Client: The target is a bacterial archease domain-containing protein.

Target sequence: MKNYEFTEHTADIGIRVRGDDLKELFKNTALAMFDIIAQASVIKSKREEEITVKEKADNLEELFINWLNDLLSLSAAKELVFTNFKIEELDDYHIKAICSAEDAKNFKFNSEIKAATYQGLKIEQINGGWQAEVIFDV

Starting minibinder: MRRRFRRQFERHIRLLRLGLENFGESGEFIEEFEEELERVFPEASEDPEFAMRELERLFDARMPENNPGLRRFFRYMKEQLFRLFERVRREQ

Consultant: All structures and binding outcomes here are predictions from modelled interfaces, not measurements.

Client: What does Arg83Lys do, in the binder's fourth helix?

Consultant: Computed binding goes down sharply from the starting design, our reference. Arg83 lies against the target's Ala115 and forms a salt bridge with its Asp137. Lysine keeps the charge, yet the mutant cannot be placed reliably, suggesting that arginine's reach or broad guanidinium tip matters.

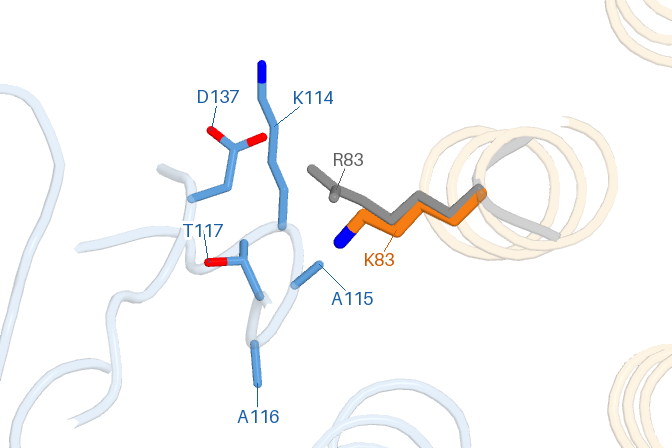
Arg83Lys overlaid on the reference pose near target Ala115 and Asp137, with the old side chain gray, the new one orange and target residues blue. Dashes in these pictures mark polar contacts in a single prediction; a bond that most other predictions lack is treated as absent in the text.

Client: And Glu79Ser, in the same helix?

Consultant: It is predicted to diminish binding. Glu79 sits near the target's similarly charged Asp137, while serine only grazes the target's Lys114. Removing that repulsion might seem useful, but glutamate may also offer a favorable charge to Lys114.

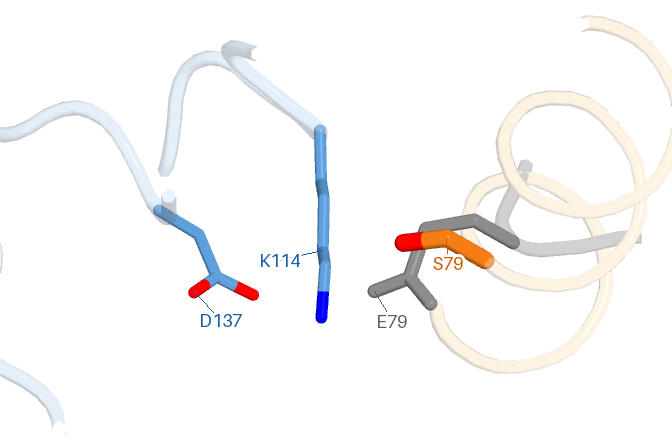
Glu79Ser beside target Lys114 and Asp137.

Client: What about Phe82Arg?

Consultant: Predicted affinity falls. Neither side chain touches the target consistently. Elsewhere, binder Leu15 gains contact with target Asp70, and binder Arg4 loses its salt bridge to target Glu62. The effect looks indirect, perhaps through the binder's own packing.

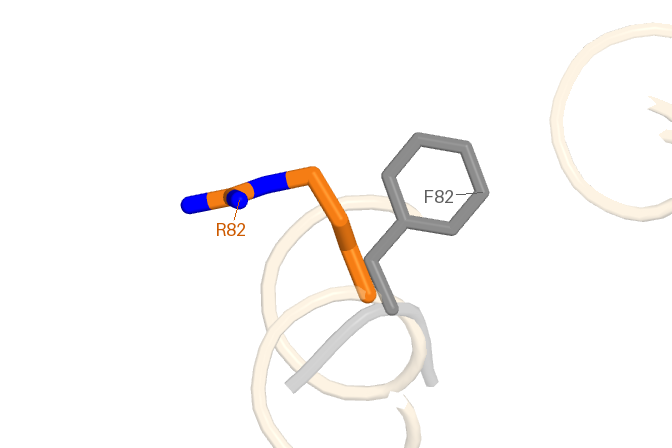
Phe82Arg, with no target residue close enough to draw.

Client: How does Arg87Lys fare?

Consultant: It is predicted to be very damaging. Arg87, further along the fourth helix, rests against the target's Tyr118 and hydrogen-bonds to it. With lysine, no dependable complex emerges. A flat guanidinium group probably suits the aromatic ring better than a small amine does.

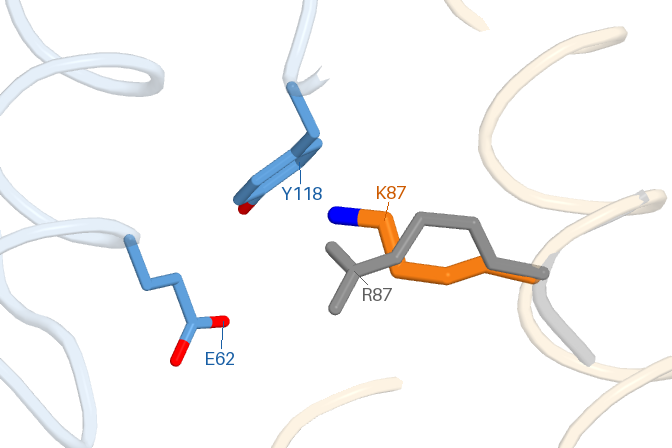
Arg87Lys overlaid on the reference pose near target Glu62 and Tyr118.

Client: What happens with Leu15His, in the first helix?

Consultant: Computed binding drops steeply. Leu15 makes a hydrophobic contact with the target's Leu74, whereas the histidine mutant has no trustworthy binding arrangement. The polar imidazole may be a poor partner for that leucine.

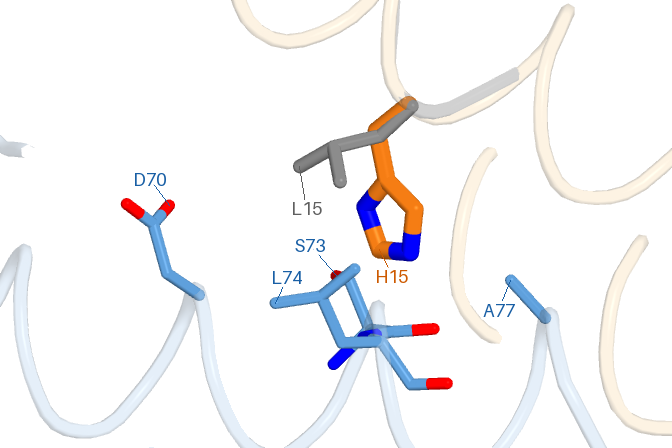
Leu15His overlaid on the reference pose near target Asp70, Ser73, Leu74 and Ala77.

Client: And Arg4Gln, near the start of that helix?

Consultant: This is predicted to be strongly harmful. Arg4 forms a salt bridge with the target's Glu62, which neutral glutamine cannot do, and the mutant's placement becomes uncertain. Positive charge seems useful beside this acidic patch. The starting design remains the reference.

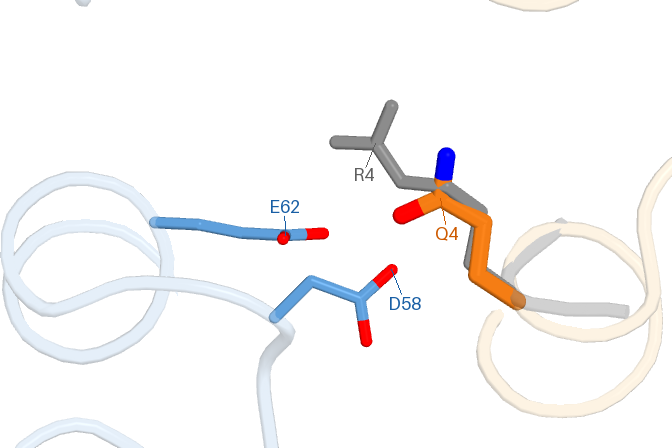
Arg4Gln overlaid on the reference pose near target Asp58 and Glu62.

Client: What does Gln8Asn do, one turn along?

Consultant: Predicted affinity rises greatly, making this mutant the reference. Gln8 hydrogen-bonds to the target's Glu62, while the shorter asparagine bonds to both Glu62 and Asn66. Binder Arg7 takes over the Glu62 salt bridge from Arg4 and meets target Ala57, and binder Gln80 gains a hydrogen bond to target Asn69. The shorter amide may let both helices seat better.

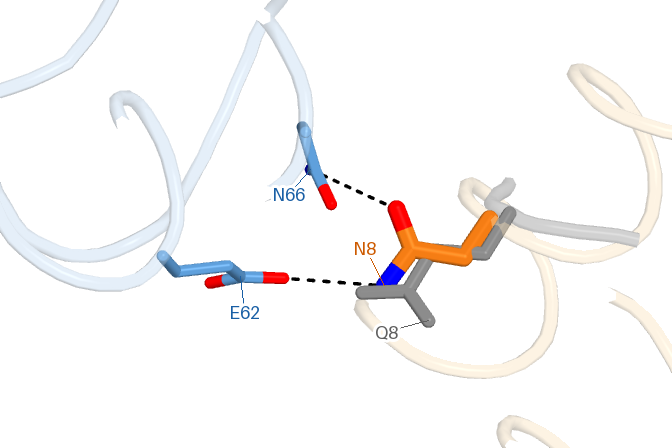
Gln8Asn beside target Glu62 and Asn66.

Client: How about Leu15Asn on that background?

Consultant: Computed binding goes down. Asparagine hydrogen-bonds to the target's Asp70 and touches its Ser73, but gives up Leu74. Binder Arg11 also loses its salt bridge to Asp70. As with histidine, reduced hydrophobic character is a plausible cause, and the new polar contacts apparently do not compensate.

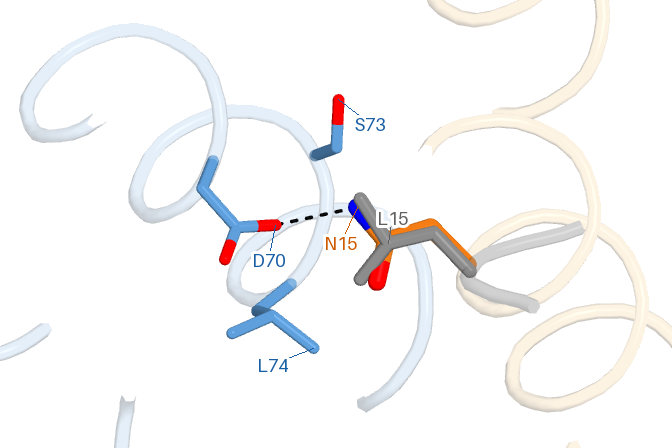
Leu15Asn beside target Asp70, Ser73 and Leu74.

Client: And Arg11Asp?

Consultant: It is predicted to be severely damaging. From the first helix, Arg11 forms salt bridges with the target's Glu55 and Asp70 and hydrogen-bonds to its Asn66. The aspartate mutant finds no convincing fit, probably because it trades those attractions for repulsion.

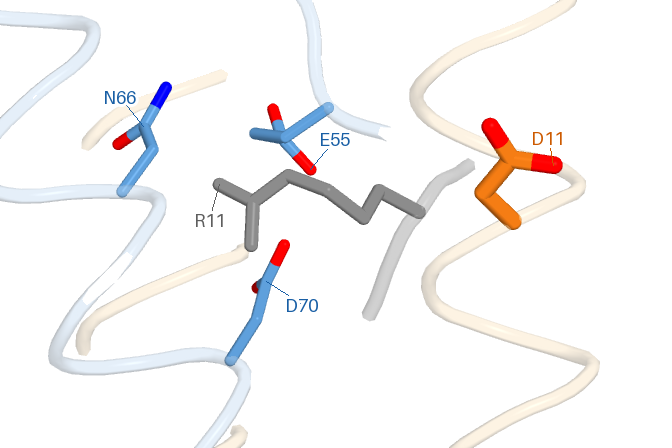
Arg11Asp beside target Glu55, Asn66 and Asp70.

Client: What comes of Phe23Asn, at the far end of that helix?

Consultant: Predicted affinity falls a long way. Phe23 covers the target's Ala77 and Glu79, whereas asparagine offers a hydrogen bond to the Ala77 backbone. Binder Arg7 also loses its salt bridge to target Glu62. The ring's broad nonpolar surface seems worth more than the new bond.

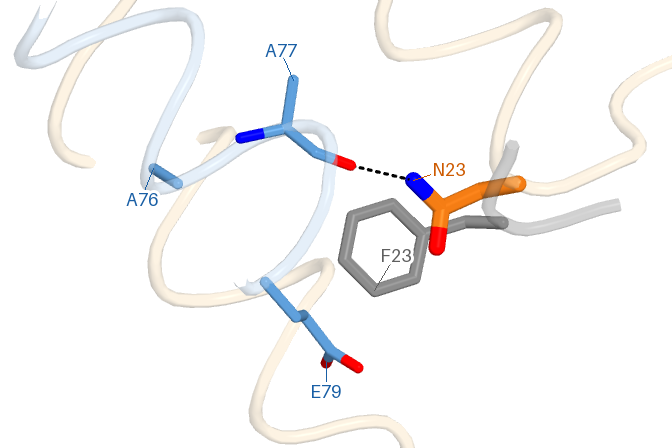
Phe23Asn beside target Ala76, Ala77 and Glu79.

Client: And Gly19Trp?

Consultant: It is predicted to diminish binding greatly. Gly19, in the first helix, only brushes the target's Ala77, and with tryptophan the complex cannot be modelled with confidence. There is probably too little room for the bulky indole.

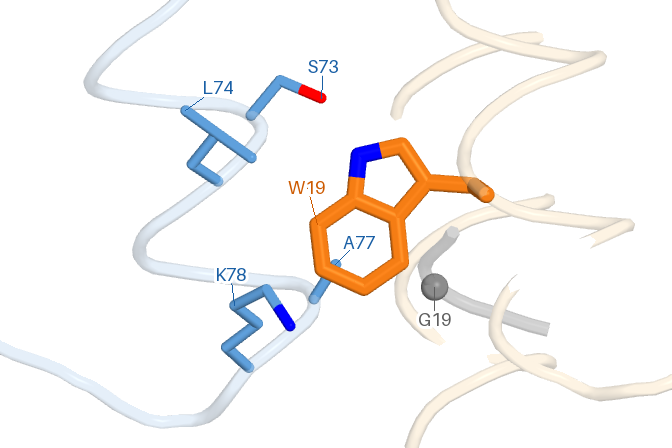
Gly19Trp beside target Ser73, Leu74, Ala77 and Lys78.

Client: What about Arg11Tyr?

Consultant: Computed binding goes down markedly. Tyrosine still touches the target's Asp70, but arginine's salt bridges and its hydrogen bond to target Asn66 disappear. Binder Arg7 loses its bridges to target Asp58 and Glu62 too, despite gains elsewhere. Together with aspartate, this suggests that position 11 needs a long, positive side chain.

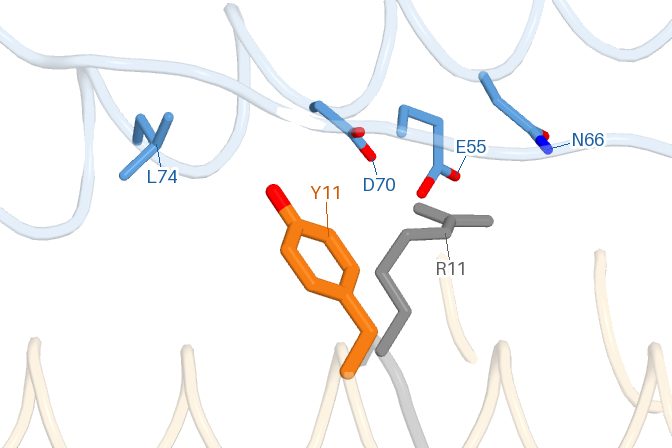
Arg11Tyr beside target Glu55, Asn66, Asp70 and Leu74.

Client: How does Phe73Leu compare, in the fourth helix?

Consultant: It is predicted to be very harmful. Both side chains contact the target's Ala76 and Ala77, so the local contacts do not explain it. Binder Phe23 loses target Ala77, and binder Asn8 its hydrogen bond to target Asn66, hinting that the ring helps position the first helix.

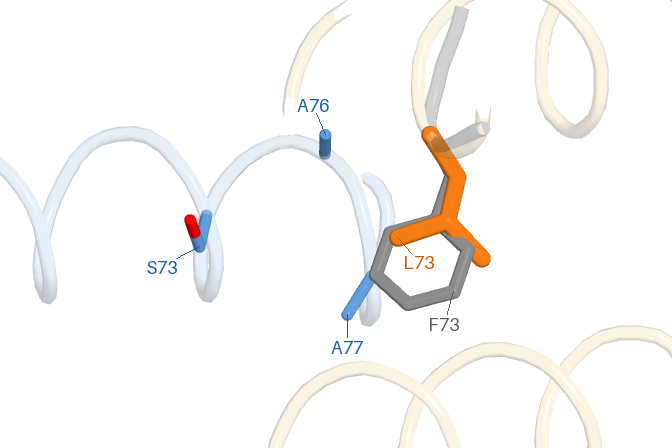
Phe73Leu beside target Ser73, Ala76 and Ala77.

Client: And Arg83Asn?

Consultant: Predicted affinity drops sharply. Asparagine scarcely reaches the target's Ala115 and loses the salt bridge to its Asp137. Since lysine also fares badly, the site appears to want arginine's shape as well as its charge.

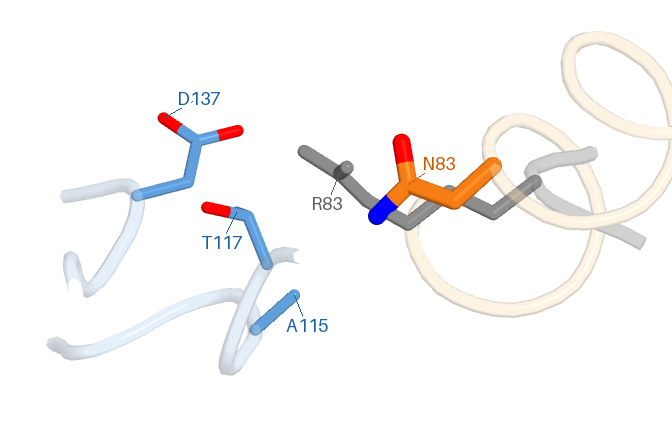
Arg83Asn beside target Ala115, Thr117 and Asp137.

Client: What does Asn22Glu do, in the first helix?

Consultant: It is predicted to boost binding, and joins Gln8Asn in the reference. Asn22 merely skims the target's Ala77 and Lys78, while glutamate lies along Lys78 and forms a salt bridge with it. Added length and complementary charge probably account for the gain. Binder Leu18 also picks up target Leu74.

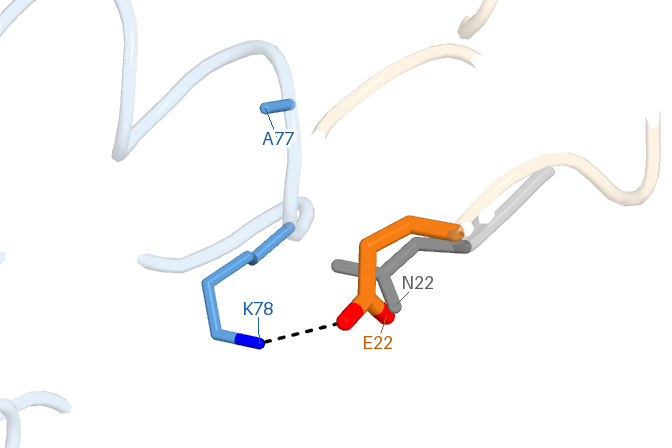
Asn22Glu beside target Ala77 and Lys78.

Client: And Tyr76Val, in the fourth helix?

Consultant: Computed binding goes up, so this substitution is carried forward too. Tyr76 touches the target's Leu72, Ala76, Glu112 and Ile113, hydrogen-bonding to the Ile113 backbone, while valine keeps only Ala76. Those losses alone do not explain the result. The smaller residue may let others settle closer, since binder Leu15, Arg72 and Arg75 gain contact with target Ser73, Ala76 and Glu112, respectively, although some other contacts go.

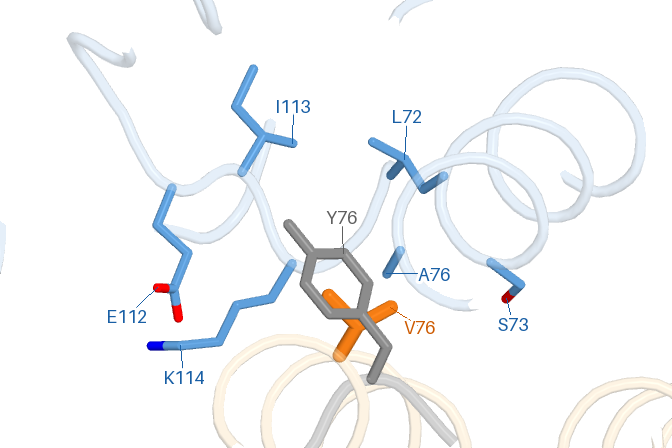
Tyr76Val beside target Leu72, Ala76, Glu112 and Ile113.

Client: What about Leu15Tyr?

Consultant: It is predicted to be tolerated, with no clear gain, so leucine stays. Tyrosine keeps leucine's current contacts with the target's Asp70, Ser73 and Leu74 and adds a hydrogen bond to Asp70, while binder Gln80 rearranges its own bonds. Unlike histidine and asparagine, tyrosine presumably supplies enough nonpolar surface for Leu74.

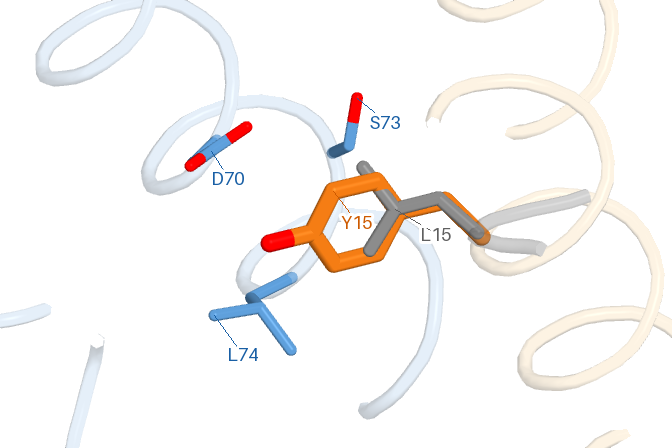
Leu15Tyr beside target Asp70, Ser73 and Leu74.

Client: And Arg4Lys?

Consultant: This is predicted to be harmless, but no better, and arginine stays. Either side chain makes only glancing contact with the target's Asp58 and Glu62. Lysine preserves the charge that glutamine removes, though the glutamine mutant comes from a design where Arg4 still bridges to Glu62, so the comparison is imperfect.

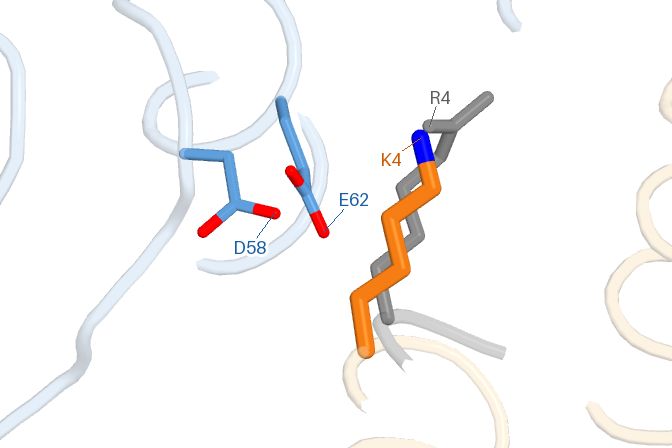
Arg4Lys beside target Asp58 and Glu62.

Client: Which design comes out best overall?

Consultant: Gln8Asn/Asn22Glu/Tyr76Val, with predicted binding far above the start and a confidently modelled interface.

Final sequence: MRRRFRRNFERHIRLLRLGLEEFGESGEFIEEFEEELERVFPEASEDPEFAMRELERLFDARMPENNPGLRRFFRVMKEQLFRLFERVRREQ

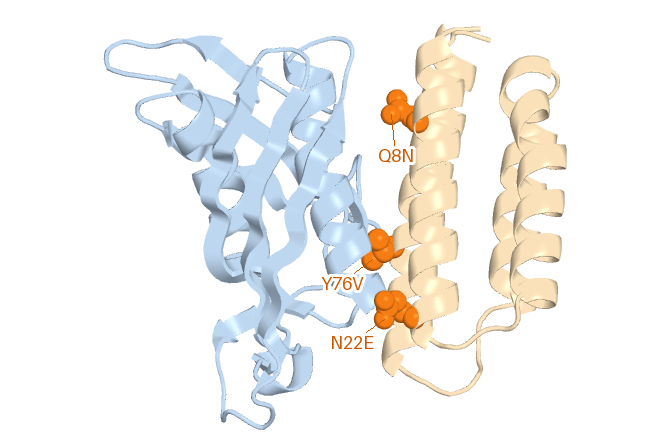
The final complex, with the target pale blue, the binder pale orange and the side chains that differ from the start as orange spheres.

Client: So what does this target want from a binder?

Consultant: Along the first helix, the predictions favor positive residues facing the target's acids, with Arg7 at Asp58 and Glu62, and Arg11 at Asp70. Between them, the short amide of Asn8 links target Glu62 and Asn66. Further along, they favor leucine or tyrosine at 15 against target Leu74, glutamate at 22 for target Lys78, and Phe23 over target Ala77.

On the fourth helix, they favor Phe73 and the compact Val76 against target Ala76, Arg83 at target Asp137, and Arg87 at target Tyr118. Binder Arg75 and Gln80 add polar links, though neither is varied here.

They disfavor lysine at 83 or 87, loss of positive charge at 11 and possibly 4, small polar residues at 15 or 23, and bulk at 19. They also favor keeping the binder's Glu79 and Phe82, whose value is not obvious from their contacts.